# Designing a minibinder for a CC-NBS-LRR protein from Trifolium medium

The target is a CC-NBS-LRR disease resistance protein from Trifolium medium, possibly a single domain of it.

Target sequence: MLKHLHIKDIPGILTLQWIEGAAETLETLTIYDLPNLQTLPECLITMTRLKRLDIVGCHQLLNLPSDIHLLADLEYLVINECPELCRKCDPQSGEYWPMIAHIKTVLIGEPRGQDEE

Starting binder: MVEEIIKEIIEKIKNGELDISYYENEKGEIYLRIGKGKSKEEYKKFINEIFKKIPQDKILEFFKKLIKKLKENDLYKKYIDKGYGLEIYLAFD

A model of the two together, with the target as the first chain:
């Protein structure tokens, strides 16, 4: 049973639909630097055991699934180096904040260029 | 198709054309690196060519079968280092 999956730097991965075979058992999903990934899998919301989700450096990801709040056991969410997702998940102005605000630990990265001075 | 790709990978490992690192920790978490570790660019090119051949819906099956074949061929004993390569961390229980 697959419990933890970390994927980094594989341009040939275009979707994550193939994770569906492990959705019931997965406790950790961390995806780093997947340059051609444009969508998260629909089965993500069925990952009821998922405790940690890290999305880092996936520049073409624009959206979170609308039902992500159904992941009641999710304790840790990291979104960094994903320009659109970071903007949309911003605690002050992001349209996605209401659906992730319940998660115990949410780390949203800074938009690029804000610290230029 | 997946089986053919795996057979090619296994043969290349056996004849020294591919380097593989495999480590399974006490929790059953698997660190797998497959590739020629001379440069990050060469490794990325090789991995990208492999994944072009694998249907997107068969990627999980590919990893499961590859790990099985590595164990069957007694190729899983090499120490994992942090050199260049595909970085996948799989934990089965």
């Amino acid at each position: 049973m697959l419990k933890h999956l970390h994927i980094k730097d594989i341009p040939g991965i275009l979707t994550l639909q193939w994770i569906e075979g492990a959705a019931e058992t997965l406790e950790t999903l961390t995806i780093y630097d997947l340059p051609n990934l444009q969508t998260l899998p629909e089965c993500l919301i069925t990952m009821t055991r998922l405790k940690r989700l890290d999305i880092v450096g996936c520049h073409q990801l624009l959206n979170l699934p609308s039902d992500i709040h159904l992941l009641a056991d999710l304790e840790y969410l990291v979104i960094n180096e994903c320009p659109e997702l970071c903007r949309k998940c911003d605690p002050q102005s992001g349209e996605y904040w209401p659906m992730i605000a319940h998660i115990k630990t949410v780390l949203i990265g800074e938009p690029r260029g804000q610290d230029e001075e | 198709m997946v089986e053919e790709i795996i057979k090619e990978i296994i043969e290349k490992i056996k004849n020294g054309e591919l380097d593989i690192s495999y480590y399974e920790n006490e929790k059953g978490e698997i660190y797998l690196r497959i590739g020629k570790g001379k440069s990050k660019e060469e490794y990325k090119k090789f991995i990208n060519e492999i994944f072009k051949k694998i249907p997107q819906d068969k990627i999980l099956e590919f990893f499961k079968k590859l790990i099985k074949k590595l164990k069957e061929n007694d190729l899983y004993k090499k120490y994992i280092d942090k050199g260049y390569g595909l970085e996948i961390y799989l934990a089965f229980d």

All structures and binding outcomes here are predictions from modelled interfaces, not measurements.

## Step 1: N48F/E87M/I88F

The binder's Asn48 hydrogen-bonds to the backbone of target Gly12. On its third strand, Glu87 lies against target His6 and Lys8, and Ile88 against Ile10. With these replacements, predicted affinity decreases. The complex cannot be modelled reliably, so lost polar groups and added bulk are both possible causes.

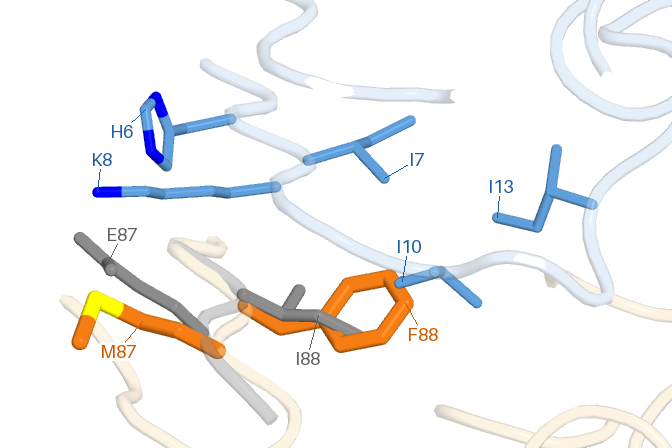
I88F and E87M near target His6, Lys8 and Ile10, with old side chains gray, new ones orange and target residues blue. In every panel, a dashed line is a polar contact in that particular model; the discussion ignores those that don't recur across predictions.

## Step 2: L86M

Binder Leu86, on the same strand, rests on target Ile10. With methionine, the modelled interaction gets much stronger, and this becomes the working design. Met86 still meets Ile10, while binder Tyr43 now engages target Asp9 and binder Ile47 reaches Pro11. Binder Phe51 leaves Ile13, and Ile88 leaves Ile10. The flexible, unbranched side chain may let the second helix settle against this target loop.

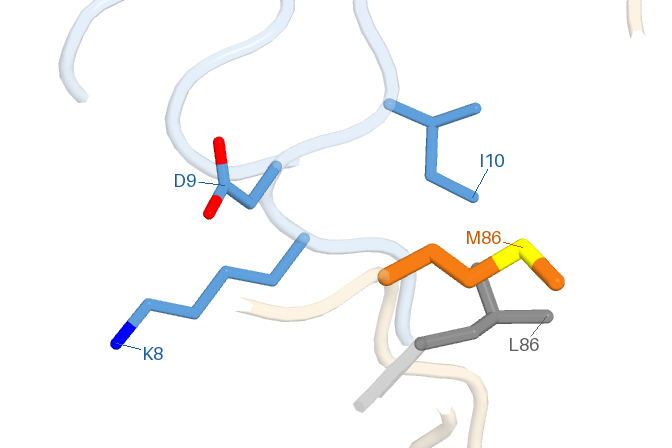
L86M beside target Lys8, Asp9 and Ile10.

## Step 3: I59A

Ile59, in the binder's third helix, sits against target Trp18. Computed binding goes down sharply with alanine, and no dependable pose emerges. A methyl group is probably too small to cover the indole ring.

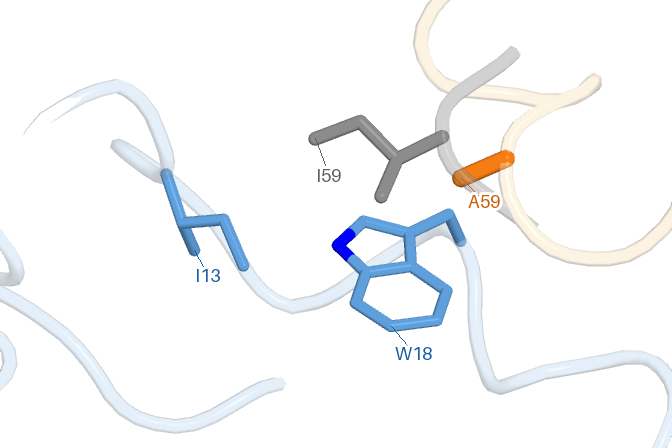
I59A near target Ile13 and Trp18.

## Step 4: M86S/L90S/D93V

Binder Met86 contacts target Ile10, Leu90 contacts Leu2, and the terminal Asp93 meets Met1 and Lys3, hydrogen-bonding to the Met1 backbone. The variant is inferior by the score. Ser86 has no lasting contact, Ser90 and Val93 only graze the target, and binder Ala91 loses its backbone bond to Lys3. Lost hydrophobic packing and a fraying strand end could both contribute.

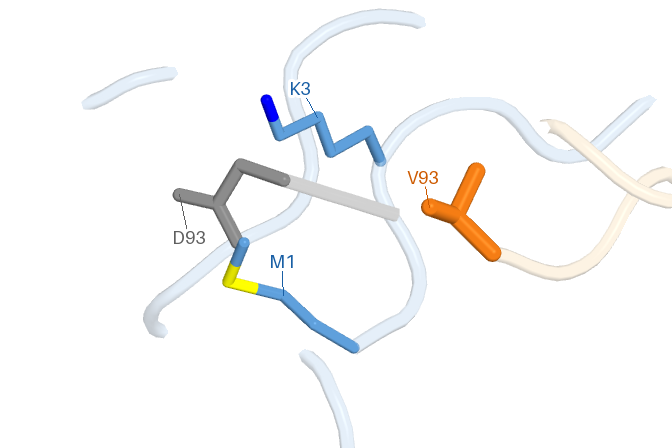
D93V near target Met1 and Lys3, with the old binder laid onto the new pose.

## Step 5: I47T/F51E/I59T

In the binder's helices, Ile47 touches target Pro11, Phe51 covers Ile10 and Gly12, and Ile59 meets Trp18. Predicted affinity decreases steeply. Thr47 scarcely reaches Pro11, but Glu51 and Thr59 keep the old partners, and binder Asp93 even gains a salt bridge to Lys3. Polar groups against nonpolar surfaces probably carry a cost, though no single replacement can be blamed.

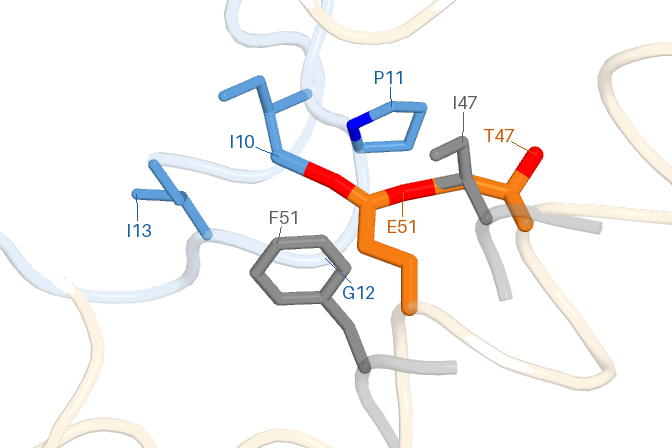
F51E and I47T along target Ile10, Pro11, Gly12 and Ile13.

## Step 6: I47L/F63Y/M86L

Binder Ile47 lies on target Pro11, while Phe63 and Met86 both contact Ile10. The modelled interaction gets far weaker, leaving no trustworthy pose. Undoing L86M plausibly accounts for some of this, but the starting binder docks with Leu86, so the reshaped residue 47 or the hydroxyl at 63 may also contribute.

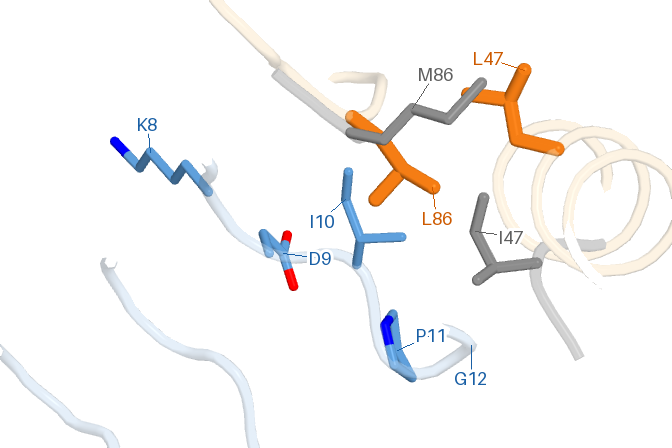
M86L and I47L beside the target stretch from Lys8 to Gly12.

## Step 7: Y43L

Tyr43, in the binder's second helix, hydrogen-bonds to the backbone of target Asp9 and leans on Asp9 and Pro11. Computed binding goes down. Leu43 makes no persistent contact, and binder Ile47 slips off Pro11. Tyrosine's reach and hydroxyl seem to hold this helix against the loop.

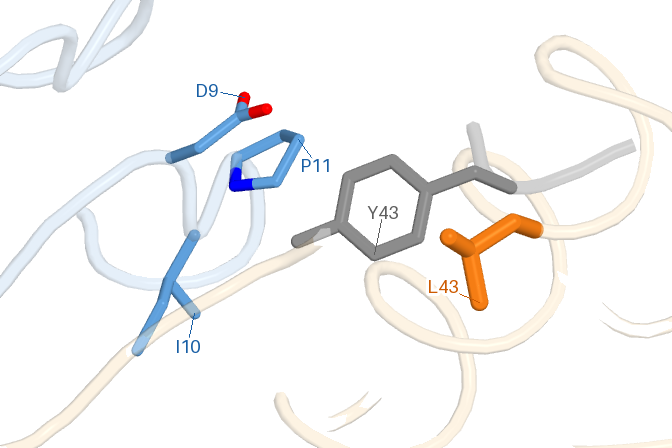
Y43L near target Asp9, Ile10 and Pro11.

## Step 8: I59M/A91I/D93L

Binder Ile59 contacts target Trp18, Ala91 pairs with the backbone of Lys3 and His4, and Asp93 holds Met1 and Lys3. This combination is far inferior by the score. Met59 stays on Trp18, but Ile91 only brushes His4 and Leu93 comes away. Binder Tyr43 and Ile47 also lose their hold on Asp9 and Pro11. Bulk at the strand's end may disturb the whole docking, although the replacements cannot be separated.

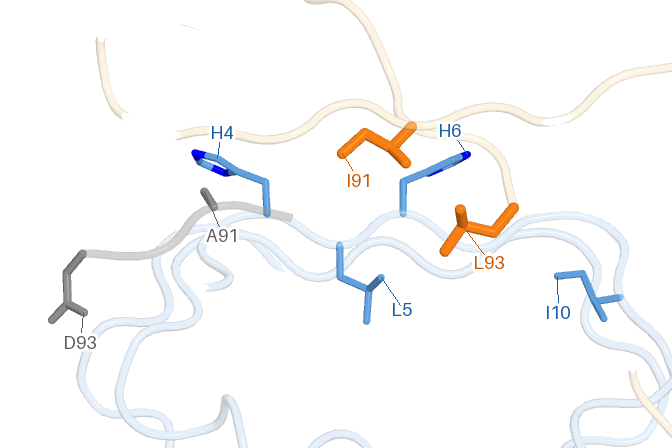
A91I and D93L with target His4, Leu5, His6 and Ile10, the old binder laid onto the new pose.

## Step 9: I59L

Binder Ile59, the partner of target Trp18, is exchanged for its isomer. Predicted affinity decreases. Leu59 still touches Trp18, so the contacts offer no explanation. Alongside the alanine result, this suggests that both the size and the shape of isoleucine matter.

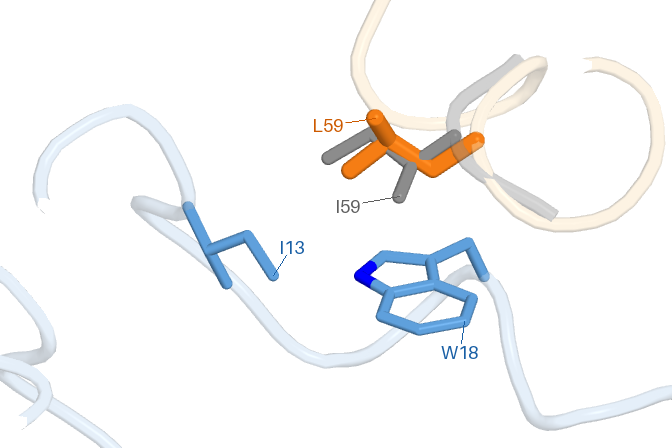
I59L near target Ile13 and Trp18.

## Step 10: K44R

Lys44, in the binder's second helix, has no stable contact with the target. With arginine the modelled interaction gets stronger, and the replacement joins the working design. Arg44 makes no stable contact either, leaving the gain unexplained.

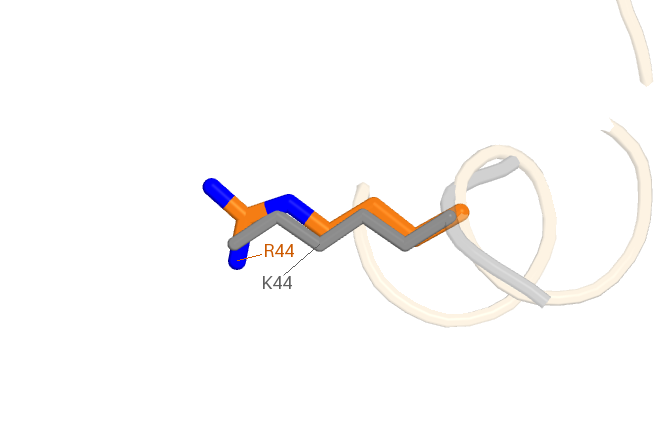
K44R, with no target residue close enough to be drawn.

## Step 11: E87W

Binder Glu87 hydrogen-bonds to target His6, lies against His6 and Lys8, and pairs with the Lys8 backbone. Computed binding goes down with tryptophan. The new residue keeps its hold on Lys8 but loses His6, and a fresh contact between binder Leu90 and target Leu5 does not compensate. The carboxylate probably suits this histidine and lysine better than an aromatic ring does.

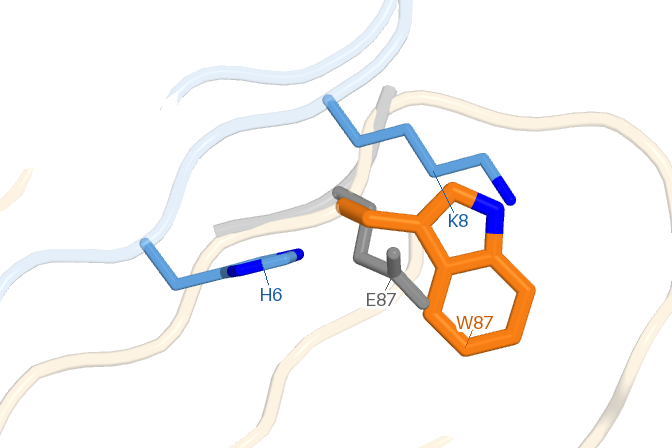
E87W beside target His6 and Lys8.

## Step 12: D93N

The binder's Asp93 shares a backbone hydrogen bond with target Met1 and touches both Met1 and Lys3. The amide version is inferior by the score. Asn93 retains the backbone bond and the Lys3 contact but no longer rests on Met1. A negative charge near Lys3 may be useful, which also fits the valine and leucine variants.

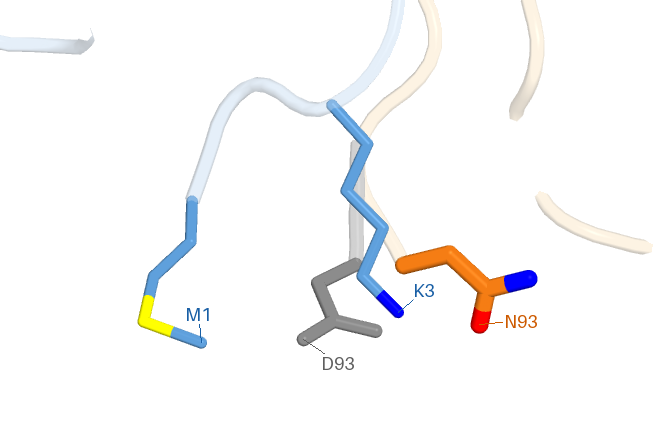
D93N beside target Met1 and Lys3.

## Step 13: K45E

Lys45, in the binder's second helix, does not consistently touch the target. Reversing its charge leaves predicted affinity about the same, and the working design keeps lysine. Glu45 also stays clear, so charge here appears to matter little.

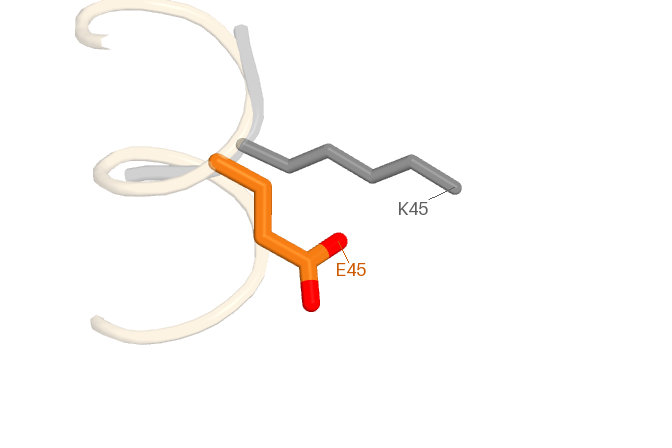
K45E, with no target residue near enough to appear.

## Step 14: E87A

This replacement shortens binder Glu87, which engages target His6 and Lys8. The modelled interaction gets much weaker. Ala87 preserves only the backbone bond to Lys8, and binder Phe92 loses target Met1. Tryptophan kept side-chain packing on Lys8 and cost less, suggesting that glutamate contributes both packing and polar bonding.

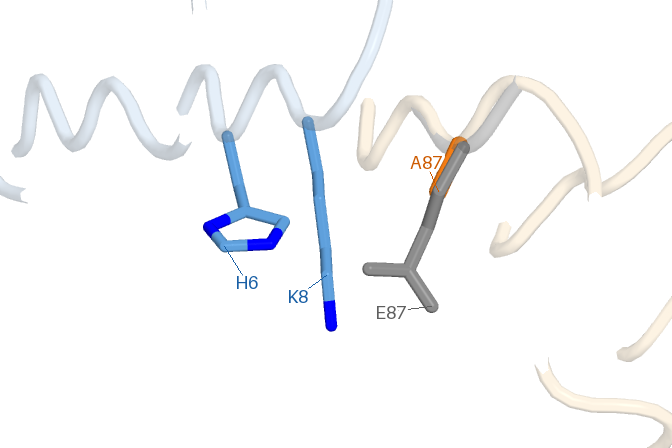
E87A beside target His6 and Lys8.

## Step 15: K65L/D74G/G85A

Binder Lys65, in the third helix, and Asp74, in a loop, have no regular target partners, while Gly85 on the third strand just grazes target Lys8 and Asp9. Computed binding goes up, and all three replacements enter the working design. Their own contacts are unchanged, but binder Phe63 now reaches target Ile7. A small adjustment of the fold may be responsible, with no way to assign it to one replacement.

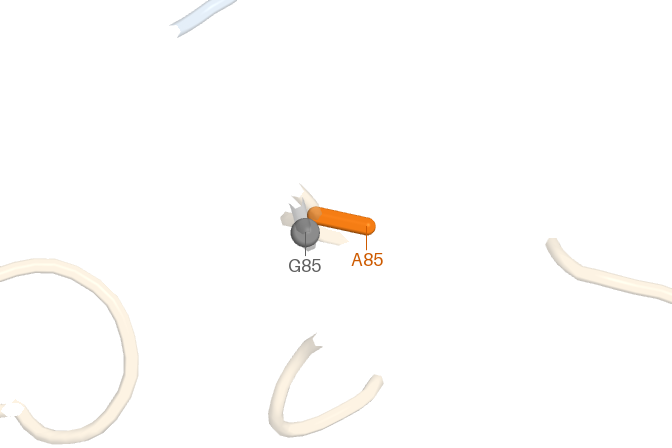
G85A, with no target residue close enough to be shown.

## Step 16: R44Y/K82S/G83K

Binder Arg44 and the loop residues Lys82 and Gly83 all lack sustained contact with the target. The variant is superior by the score and is kept. Tyr44 now lies against target Pro11, while Ser82 and Lys83 remain free. Aromatic rings pack well on proline, making this a plausible source of the gain, but the tyrosine is not tested alone.

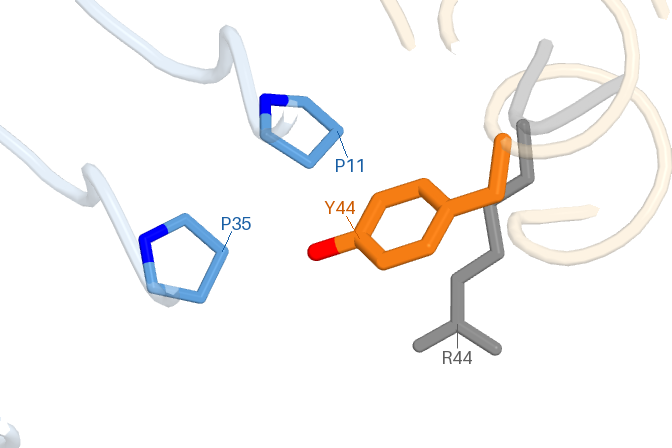
R44Y near target Pro11 and Pro35.

## The final design

The design from step 16 is the best overall, with a confidently modelled interface and predicted affinity far above that of the start. It carries K44Y/K65L/D74G/K82S/G83K/G85A/L86M.

Final binder: MVEEIIKEIIEKIKNGELDISYYENEKGEIYLRIGKGKSKEEYYKFINEIFKKIPQDKILEFFKLLIKKLKENGLYKKYIDSKYAMEIYLAFD

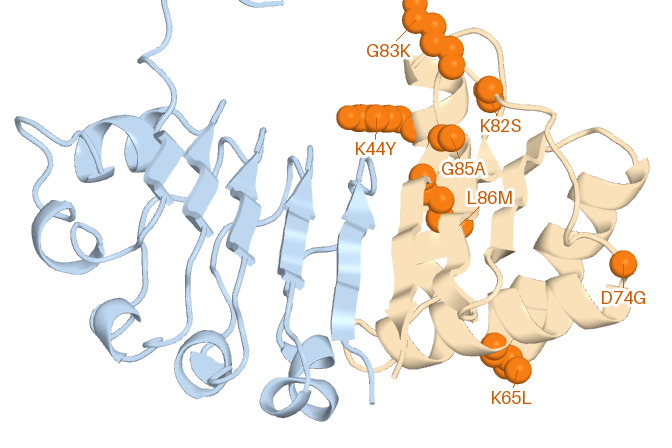
The whole final complex, with the target pale blue, the binder pale orange and side chains that differ from the start as orange spheres.

## What this target wants from a binder

The predictions favor a binder strand that pairs with the target from Met1 to Lys8, using the backbone of residues 87, 89, 91 and 93. Glutamate suits 87, beside target His6 and Lys8, and aspartate suits 93, near Lys3. Binder Tyr89, Leu90, a small Ala91 and Phe92 supply packing along the strand.

Nonpolar side chains are favored over the target's loop and Trp18: methionine at 86 against Ile10, supported by Phe51 and Phe63, and isoleucine specifically at 59 against Trp18. Binder Tyr43 and Gln56 hydrogen-bond to the loop's backbone, while Ile47 and Tyr44 cover target Pro11.

The predictions argue against shrinking or reshaping Ile59, removing either acidic side chain, or trading Tyr43 for leucine. On the less certain evidence of combined replacements, they also disfavor polar residues at the hydrophobic contacts and added bulk at the strand's end.